Q: How does this starting minibinder sit on its target, a flavoprotein oxidoreductase from Alphaproteobacteria?

Binder: NPITAFDVVEAIGATEMLIEIFKDHKNSKIIRLAMRTKIRSLERVISSPEYDKLSEEVKKILEEGLKEPKEALS

Target: MMAAAVKVVTTSGPAGRAGLTVTAACSVCQDPPRLLVCVNGTASAHPFLLQNARLTLNILATDQQEIAMAFAGKVTQEKRFDIGEWTEDECGQPSLRGACAHFTCSVHETMQSGTHTIFICNVHVASGDKDKLPLIYFDRNMMPLAKVA

A model of the two together, with the target as the first chain:
Amino acid sequence: MMAAAVKVVTTSGPAGRAGLTVTAACSVCQDPPRLLVCVNGTASAHPFLLQNARLTLNILATDQQEIAMAFAGKVTQEKRFDIGEWTEDECGQPSLRGACAHFTCSVHETMQSGTHTIFICNVHVASGDKDKLPLIYFDRNMMPLAKVA
Amino acid sequence: NPITAFDVVEAIGATEMLIEIFKDHKNSKIIRLAMRTKIRSLERVISSPEYDKLSEEVKKILEEGLKEPKEALS
């Protein structure tokens, strides 16, 4: 049973706008800066990610649990962006106001692992807010980081 | 730079996912690089001054989490 920072992957482009909540993401390397995100092929956002080939990884803050739940499936894809305040980042991707951090990416390549697609991404812009504490998923719950340390 | 609680969570997180991906992609340079990066992040936390302040449960998770990635790359 593992703790993980709650993240929302968002994308916009020729296929349209979509997003989903994930915990399955990690760094690949720093030079060049790369990360990966693992996404179930059945997720509603999956075809958008594949076709747009661009995404932003939003690291959620402790006060953003409602957004995490919406993007995890509590609401339909079309209604997800009605929850939260969304701006447009440097590459045109939805960016969550008030998040702890944002990583604006393009997809470098994809791989398959079982039912999941692994999106290997180049990071173009990284930004953060030191005053925000991350939202943590632990033991099937979302909670402030302080409660799991 | 000092280790934050977020650094600890990110070091622990995704290790099982990465091991499962590695099983399907043992010869991928990119996946092997991600595994080495995971090992370095875990080692950075374990060797930090902040490590002694972590709970015994978290310490155990960090140290056990290092074993499988290291064995996989050996």
């Amino acid at each position: 049973m593992m703790a993980a920072a709650v993240k929302v992957v968002t994308t916009s482009g020729p296929a349209g706008r979509a997003g989903l909540t994930v915990t399955a993401a990690c760094s690949v390397c720093q030079d060049p800066p790369r990360l990966l995100v693992c996404v179930n092929g059945t997720a509603s956002a999956h075809p958008f990610l594949l076709q747009n080939a661009r995404l932003t990884l939003n690291i959620l803050a402790t006060d953003q649990q409602e957004i995490a739940m919406a993007f995890a499936g509590k609401v339909t894809q079309e209604k997800r962006f009605d929850i939260g305040e969304w701006t447009e980042d440097e590459c045109g991707q939805p960016s969550l106001r008030g998040a702890c951090a944002h990583f604006t990416c393009s997809v470098h390549e994809t791989m398959q692992s079982g039912t999941h697609t692994i999106f290997i991404c180049n990071v173009h812009v990284a930004s953060g807010d030191k005053d925000k504490l991350p939202l943590i998923y632990f033991d099937r719950n979302m909670m402030p980081l302080a409660k799991v340390a | 730079n000092p280790i934050t609680a977020f650094d600890v969570v990110e070091a622990i997180g995704a290790t099982e996912m990465l091991i499962e991906i590695f099983k399907d992609h043992k010869n991928s340079k990119i996946i092997r690089l991600a595994m080495r990066t995971k090992i370095r992040s875990l080692e950075r936390v374990i060797s930090s001054p902040e490590y002694d302040k972590l709970s015994e449960e978290v310490k155990k998770i960090l140290e056990e989490g290092l074993k499988e990635p290291k064995e996989a790359l050996s």

A: Helix 1 lies against the target's N-terminal stretch and Leu145, while helices 2 and 3 cover largely hydrophobic strands. Helix 4 reaches target Met2. All structures and binding outcomes here are computed, not measured.

Q: What do p.Val9Ile and p.Val58Ile do?

A: Binder Val9 rests against target Ala3, Ala4, Ile136 and Leu145; binder Val58 grazes target Val148. The pair is predicted to be tolerated, without gain, so the start remains the working design. Ile9 adds target Ala5, suggesting room for another methyl group.

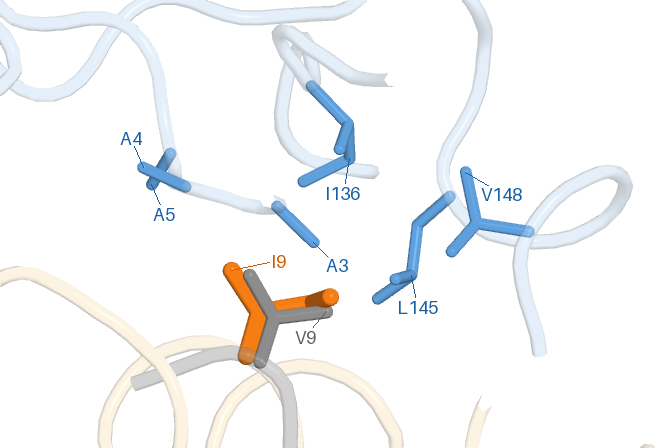
The p.Val9Ile site, old side chain gray and new orange, with target residues including Ala5 and Ile136 in blue. The close-ups each come from a single predicted structure, whose polar contacts are dashed; the description keeps to bonds found in a majority of the models.

Q: And p.Ala5Gly, p.Glu16Lys, p.Glu20Arg and p.Thr37Ser?

A: Binder Ala5 meets target Leu145, the glutamates are peripheral, and Thr37 contacts target Ser27 and Val28, hydrogen-bonding to the latter's backbone. The design comes out level and is not kept. Gly5 and Ser37 make only faint contact, apparently at little cost.

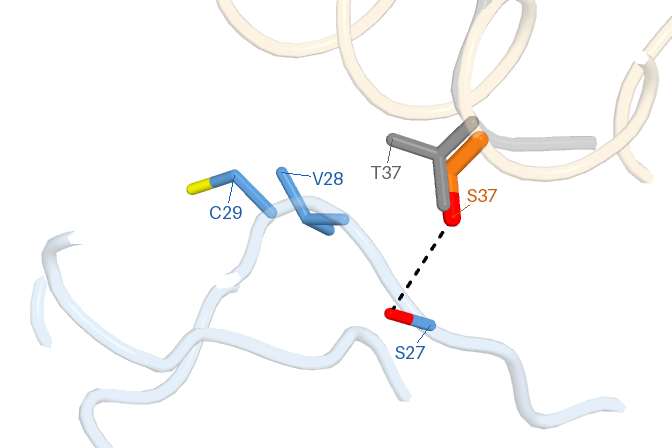
The p.Thr37Ser site beside target Ser27, Val28 and Cys29.

Q: What about p.Glu10Asp, p.Glu16Tyr, p.Ile30Leu and p.Leu33Ile?

A: Glu10 forms a salt bridge with target Lys7, and Glu16 brushes target Met2. In helix 3, Ile30 covers target Glu109, Met111 and Ile120, and Leu33 target Cys29. This design falls far behind in the prediction. Tyr16 settles against target Met2, but the shorter Asp10 loses the bridge and helix 3 loosens, which may outweigh that gain.

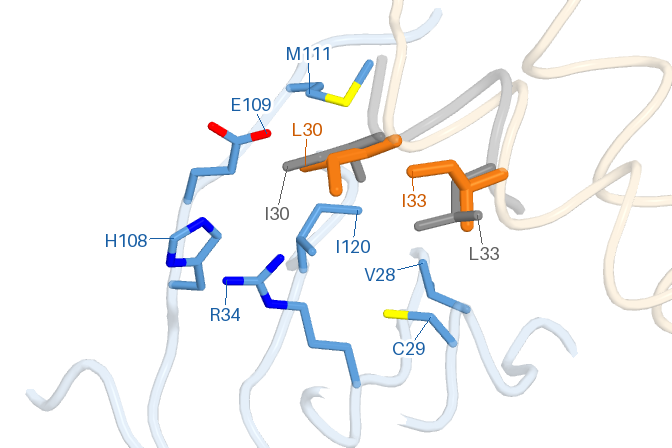
Edits p.Ile30Leu and p.Leu33Ile near target Cys29, Met111 and Ile120.

Q: How do p.Glu10Tyr and p.Glu20Lys fare?

A: Glu10 pairs with target Lys7, while Glu20 skims target Ser113. The edits are predicted to be damaging. Tyr10 hydrogen-bonds to target Ser27, perhaps a poor exchange for a charge pair.

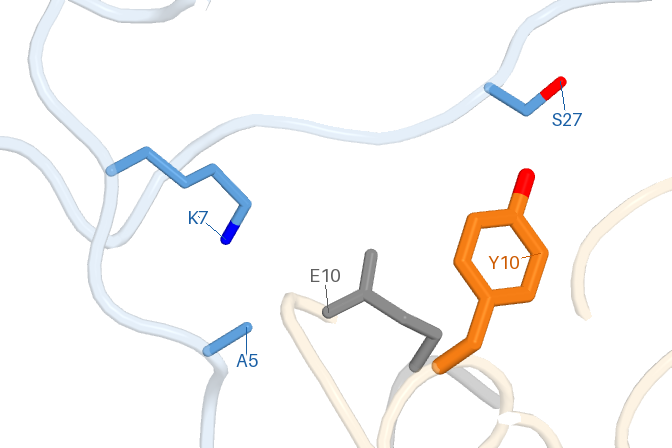
The p.Glu10Tyr site with target Lys7 and Ser27.

Q: What of p.Ser47Asn, p.Glu57Ser, p.Val58Ile and p.Ile61Gln?

A: Ser47 and Glu57 lack steady contacts, Val58 grazes target Val148, and Ile61 leans on target Met2. This comes out ahead in the prediction and becomes the working design. Gln61 keeps that contact and hydrogen-bonds to target Ala3's backbone, while Ile58 presses on target Val148. Both may secure helix 4, though neither is tested alone.

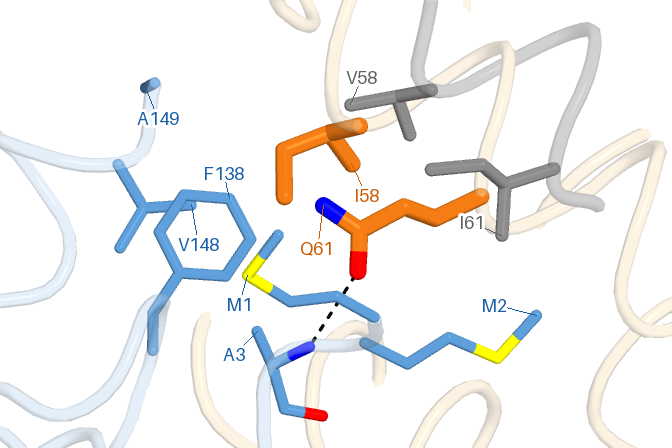
Edits p.Ile61Gln and p.Val58Ile near target Met2, Ala3 and Val148.

Q: From there, what do p.Glu16Arg and p.Gln61Asp bring?

A: Glu16 brushes target Met1; Gln61 holds target Met2 and Ala3. The prediction puts this design behind. Arg16 finds no steady partner, Asp61 loses the hydrogen bond, and Ile58 leaves target Val148. Aspartate, shorter and lacking an amide donor, probably cannot stand in for glutamine.

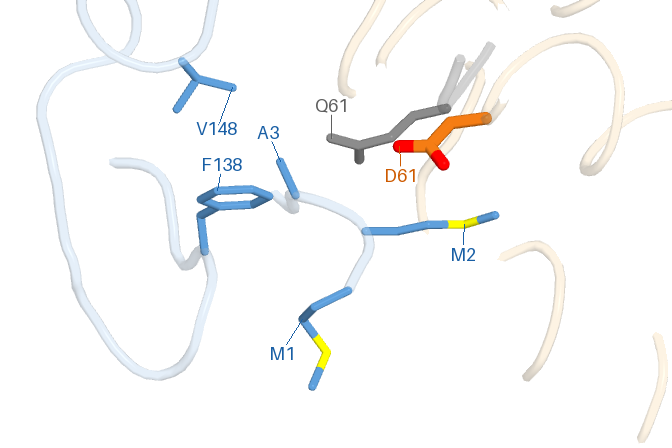
The p.Gln61Asp site beside target Met2 and Ala3.

Q: And p.Ala5Gln, p.Ile12Val, p.Ala14Leu and p.Ser57Ala?

A: Binder Ala5 and Ile12 meet target Leu145 and Met2, respectively. Ala14 lies near target Cys26, and Ser57 near target Val148. The combination is predicted to be severely damaging. No reliable binding arrangement emerges, so crowding by the larger Gln5 or Leu14 is only a guess.

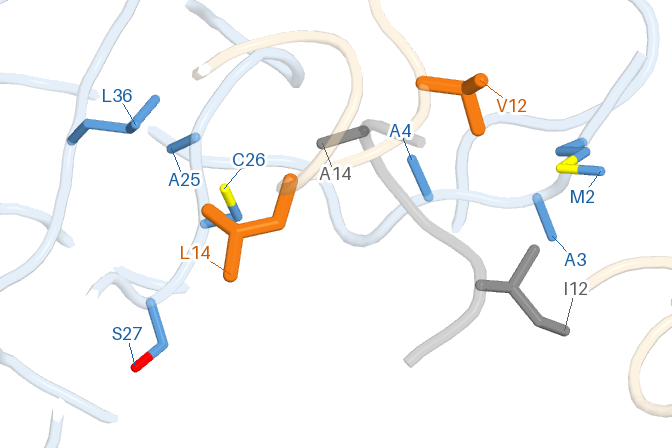
Edits p.Ile12Val and p.Ala14Leu, overlaid on the working design's pose, near target Met2 and Cys26.

Q: What happens with p.Phe6Ile, p.Glu10Asn, p.Ala34Gly and p.Ser55Gln?

A: Phe6 touches target Ala5 and Ile59, Glu10 target Lys7, and Ala34 target Val28; Ser55 skims the target's C-terminus. This design lands far behind in the prediction. Its placement is uncertain, but lost charge and a helix-weakening glycine could both contribute.

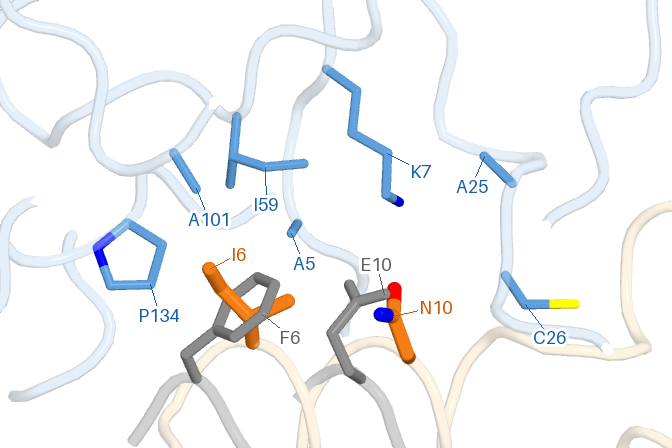
Edits p.Phe6Ile and p.Glu10Asn near target Lys7 and Ile59.

Q: How about p.His25Tyr with p.Ala34His?

A: His25, in a binder loop, contacts target Met111 and hydrogen-bonds to target Gln112's backbone; Ala34 faces target Val28. Heavy damage is predicted. Tyr25 preserves the loop's contacts, whereas His34 shifts to target Leu36 and its helix neighbours lose contacts, suggesting too much bulk.

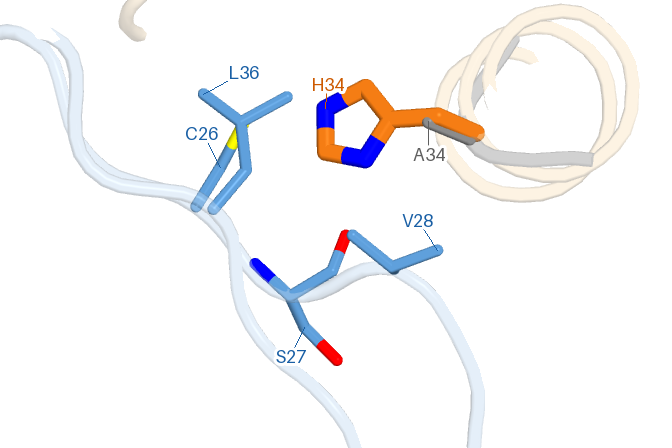
The p.Ala34His site with target Val28 and Leu36.

Q: And p.Phe6Leu with p.Glu20Gln?

A: Phe6 sits against target Ala5 and Ile59, and Glu20 skims target Ser113. The pair is predicted to be advantageous and joins the working design. Leu6 rests on target Pro134, Val9 gains target Ala3, and Gln20 stays peripheral. The smaller leucine may seat helix 1 better, though removing a charge could also matter.

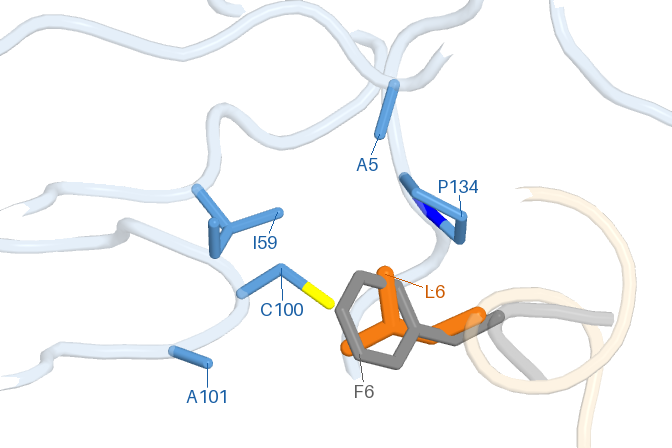
The p.Phe6Leu site among target Ala5, Ile59 and Pro134.

Q: What follows from p.Ala5Tyr, p.Leu6Ile, p.Leu33Phe and p.Lys38Glu?

A: Binder Ala5 and Leu6 share target Pro134, with the alanine also on target Leu145. Leu33 meets target Cys29, and Lys38 grazes target Cys26. The prediction places this far behind. Tyr5 reaches target Val148 and Ile6 target Leu145, while binder Ser55 and Val8 lose those respective partners. Added bulk may displace existing contacts.

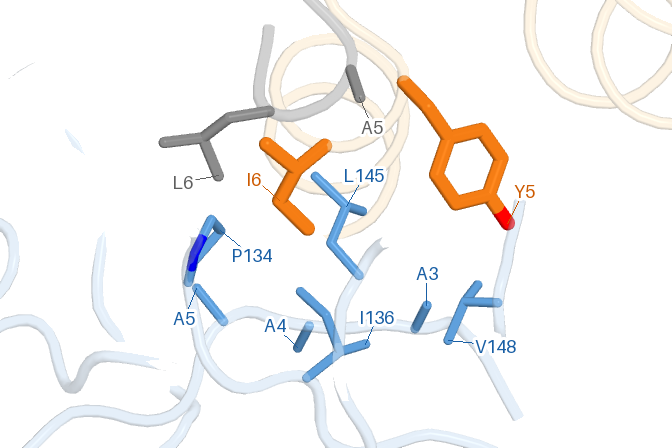
Edits p.Leu6Ile and p.Ala5Tyr near target Pro134 and Leu145, with the old binder overlaid on the new pose.

Q: What about p.Ile12Asp and p.Ile30Arg?

A: Ile12 covers target Met2, and Ile30 target Glu109 and Ile120. These edits are predicted to be highly damaging. The binder has no dependable placement, plausibly because burying charges against nonpolar side chains is costly.

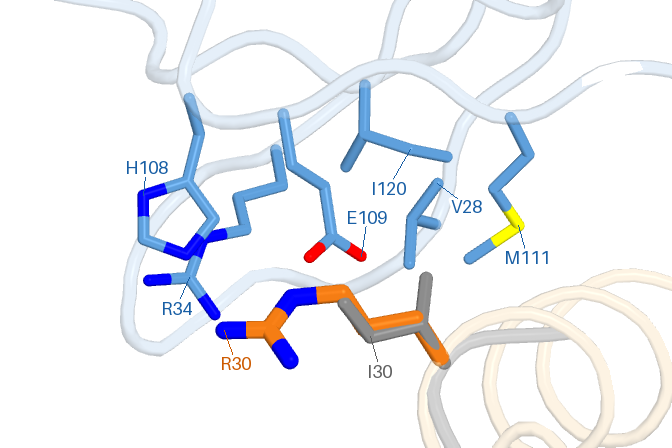
The p.Ile30Arg site near target Glu109 and Ile120.

Q: How do p.Ile31Val and p.Ala34Leu compare?

A: Ile31 touches target Met111, and Ala34 target Val28. The design comes out far behind in the prediction. Both contacts survive, but Leu34 adds target Leu36 and Ile30 slips off target Glu109. As with histidine, a larger residue at 34 probably shifts helix 3.

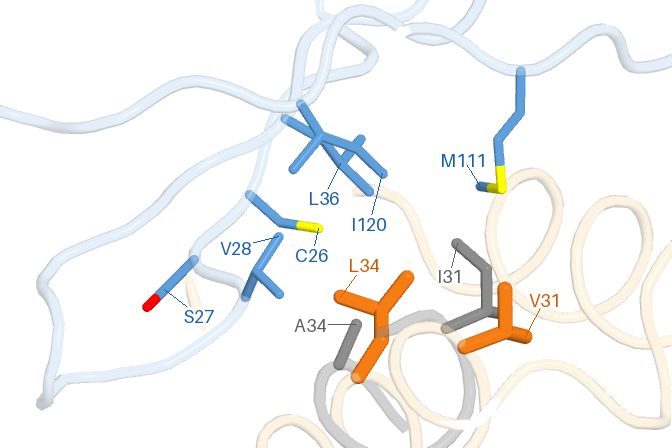
Edits p.Ala34Leu and p.Ile31Val beside target Val28, Leu36 and Met111.

Q: And p.Met17Pro with p.Ser74Asn?

A: Met17, in helix 2, spans target Ala24, Leu36 and Cys38; Ser74 has no steady partner. The edits are predicted to be tolerated, with no gain, and are not kept. Pro17 retains only target Ala24, but binder Ala14 gains target Ala24 and Cys26, possibly compensating. Proline is also easier to accommodate near a helix's start.

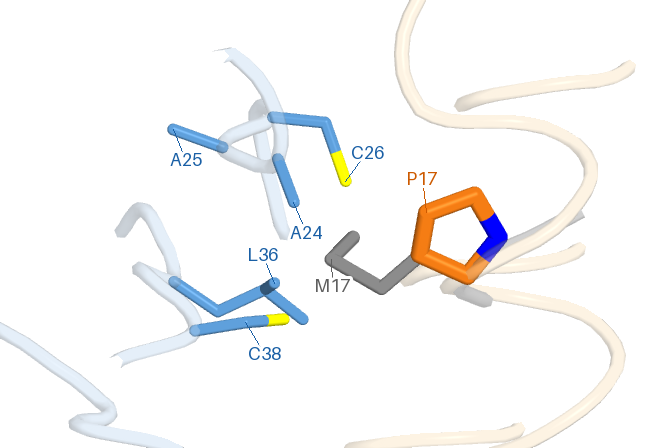
The p.Met17Pro site with target Ala24, Leu36 and Cys38.

Q: What do p.Val9Arg and p.Asp24Gly do?

A: Val9 nestles among target Ala3, Ala4, Ala5 and Ile136, and Asp24 hydrogen-bonds to target Ser113. Severe damage is predicted, with no trustworthy binding geometry. Arginine likely suits that compact nonpolar patch poorly, and glycine offers no side chain for bonding.

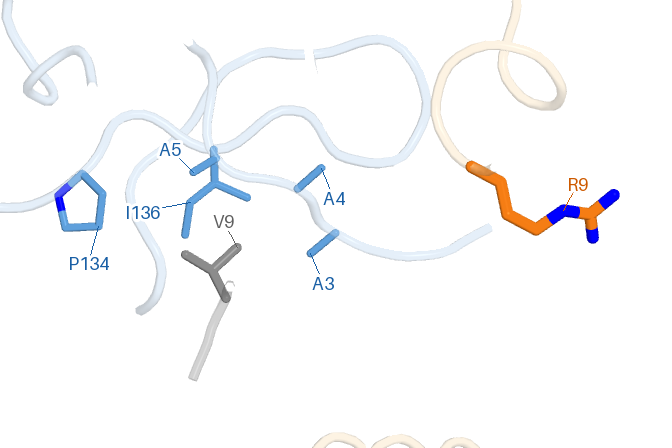
Edit p.Val9Arg, overlaid on the working design's pose, near target Ala4 and Ile136.

Q: What of p.Ile58Thr and p.Gly65Leu?

A: In helix 4, Ile58 lies against target Leu145 and Val148, and Gly65 brushes target Met2. This design drops far behind in the prediction. Neither replacement holds a contact, and helix 1 loses some too, suggesting that helix 4 helps support it.

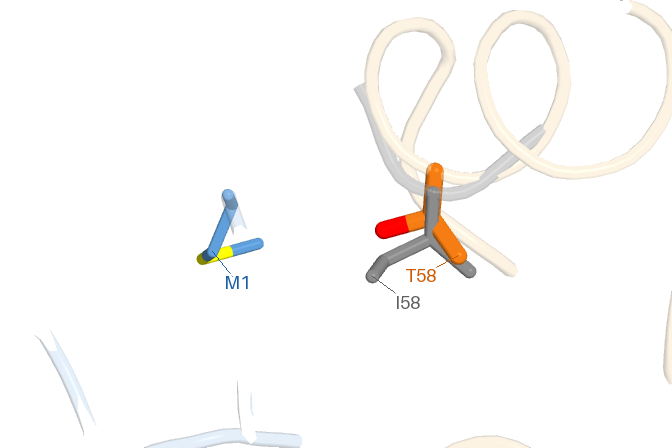
The p.Ile58Thr site and target Met1, with the old binder overlaid on the new pose.

Q: And p.His25Phe, p.Ile30Lys, p.Thr37Asp and p.Ser57Gly?

A: His25 contacts target Met111 and Gln112, Ile30 target Glu109 and Ile120, Thr37 target Ser27 and Val28, and Ser57 target Ala149. The set is predicted to be strongly damaging. Phe25 packs more widely, but positions 25, 37 and 57 lose their hydrogen bonds to target backbone. Lys30 forms a salt bridge with target Glu109, yet leaves target Ile120 and approaches the like-charged target Arg34. The losses probably dominate.

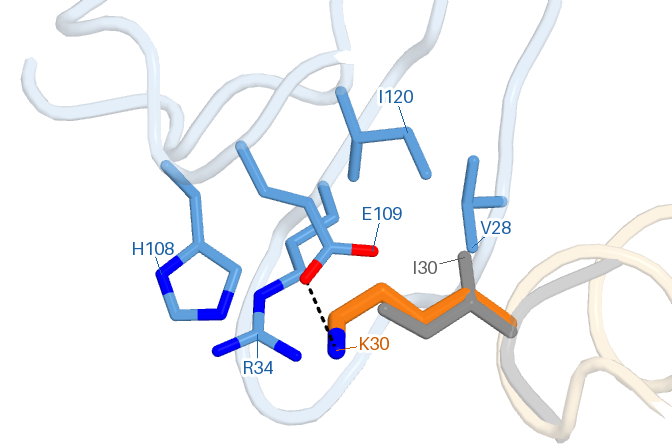
The p.Ile30Lys site near target Arg34, Glu109 and Ile120.

Q: Which design is best overall?

A: The predictions favor the one carrying p.Phe6Leu, p.Glu20Gln, p.Ser47Asn, p.Glu57Ser, p.Val58Ile and p.Ile61Gln, whose interface is confidently modelled: NPITALDVVEAIGATEMLIQIFKDHKNSKIIRLAMRTKIRSLERVINSPEYDKLSESIKKQLEEGLKEPKEALS

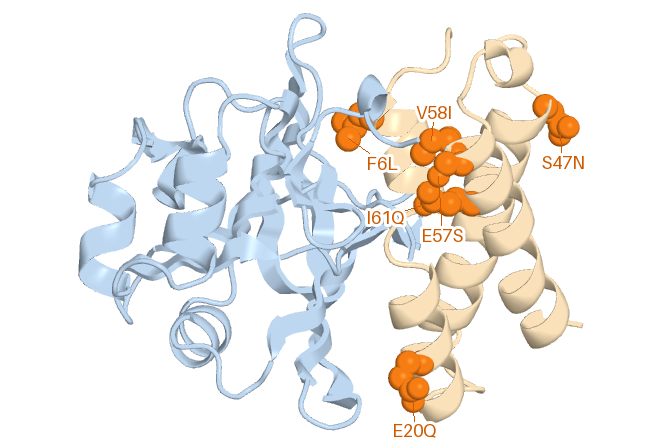
The final complex, target pale blue and binder pale orange, with side chains changed from the start as orange spheres.

Q: What does this target want from a binder?

A: The predictions favor aliphatic residues around the target's terminal stretches: Leu6, valine or isoleucine at 9, Ile12 and Ile58. Over the strands, they favor hydrophobic Ile30, Ile31 and Leu33 beside a small Ala34. Favored polar contacts are Glu10 with target Lys7, Asp24 with target Ser113, and His25, Ser57 and Gln61 with target backbone. Binder positions 17 and 20 appear more forgiving.

Because edits come in groups, individual lessons are inferences. The predictions argue against bulk at 34, charge at 9, 12 or 30, losing the glutamate at 10, and short polar replacements at 58 or 61.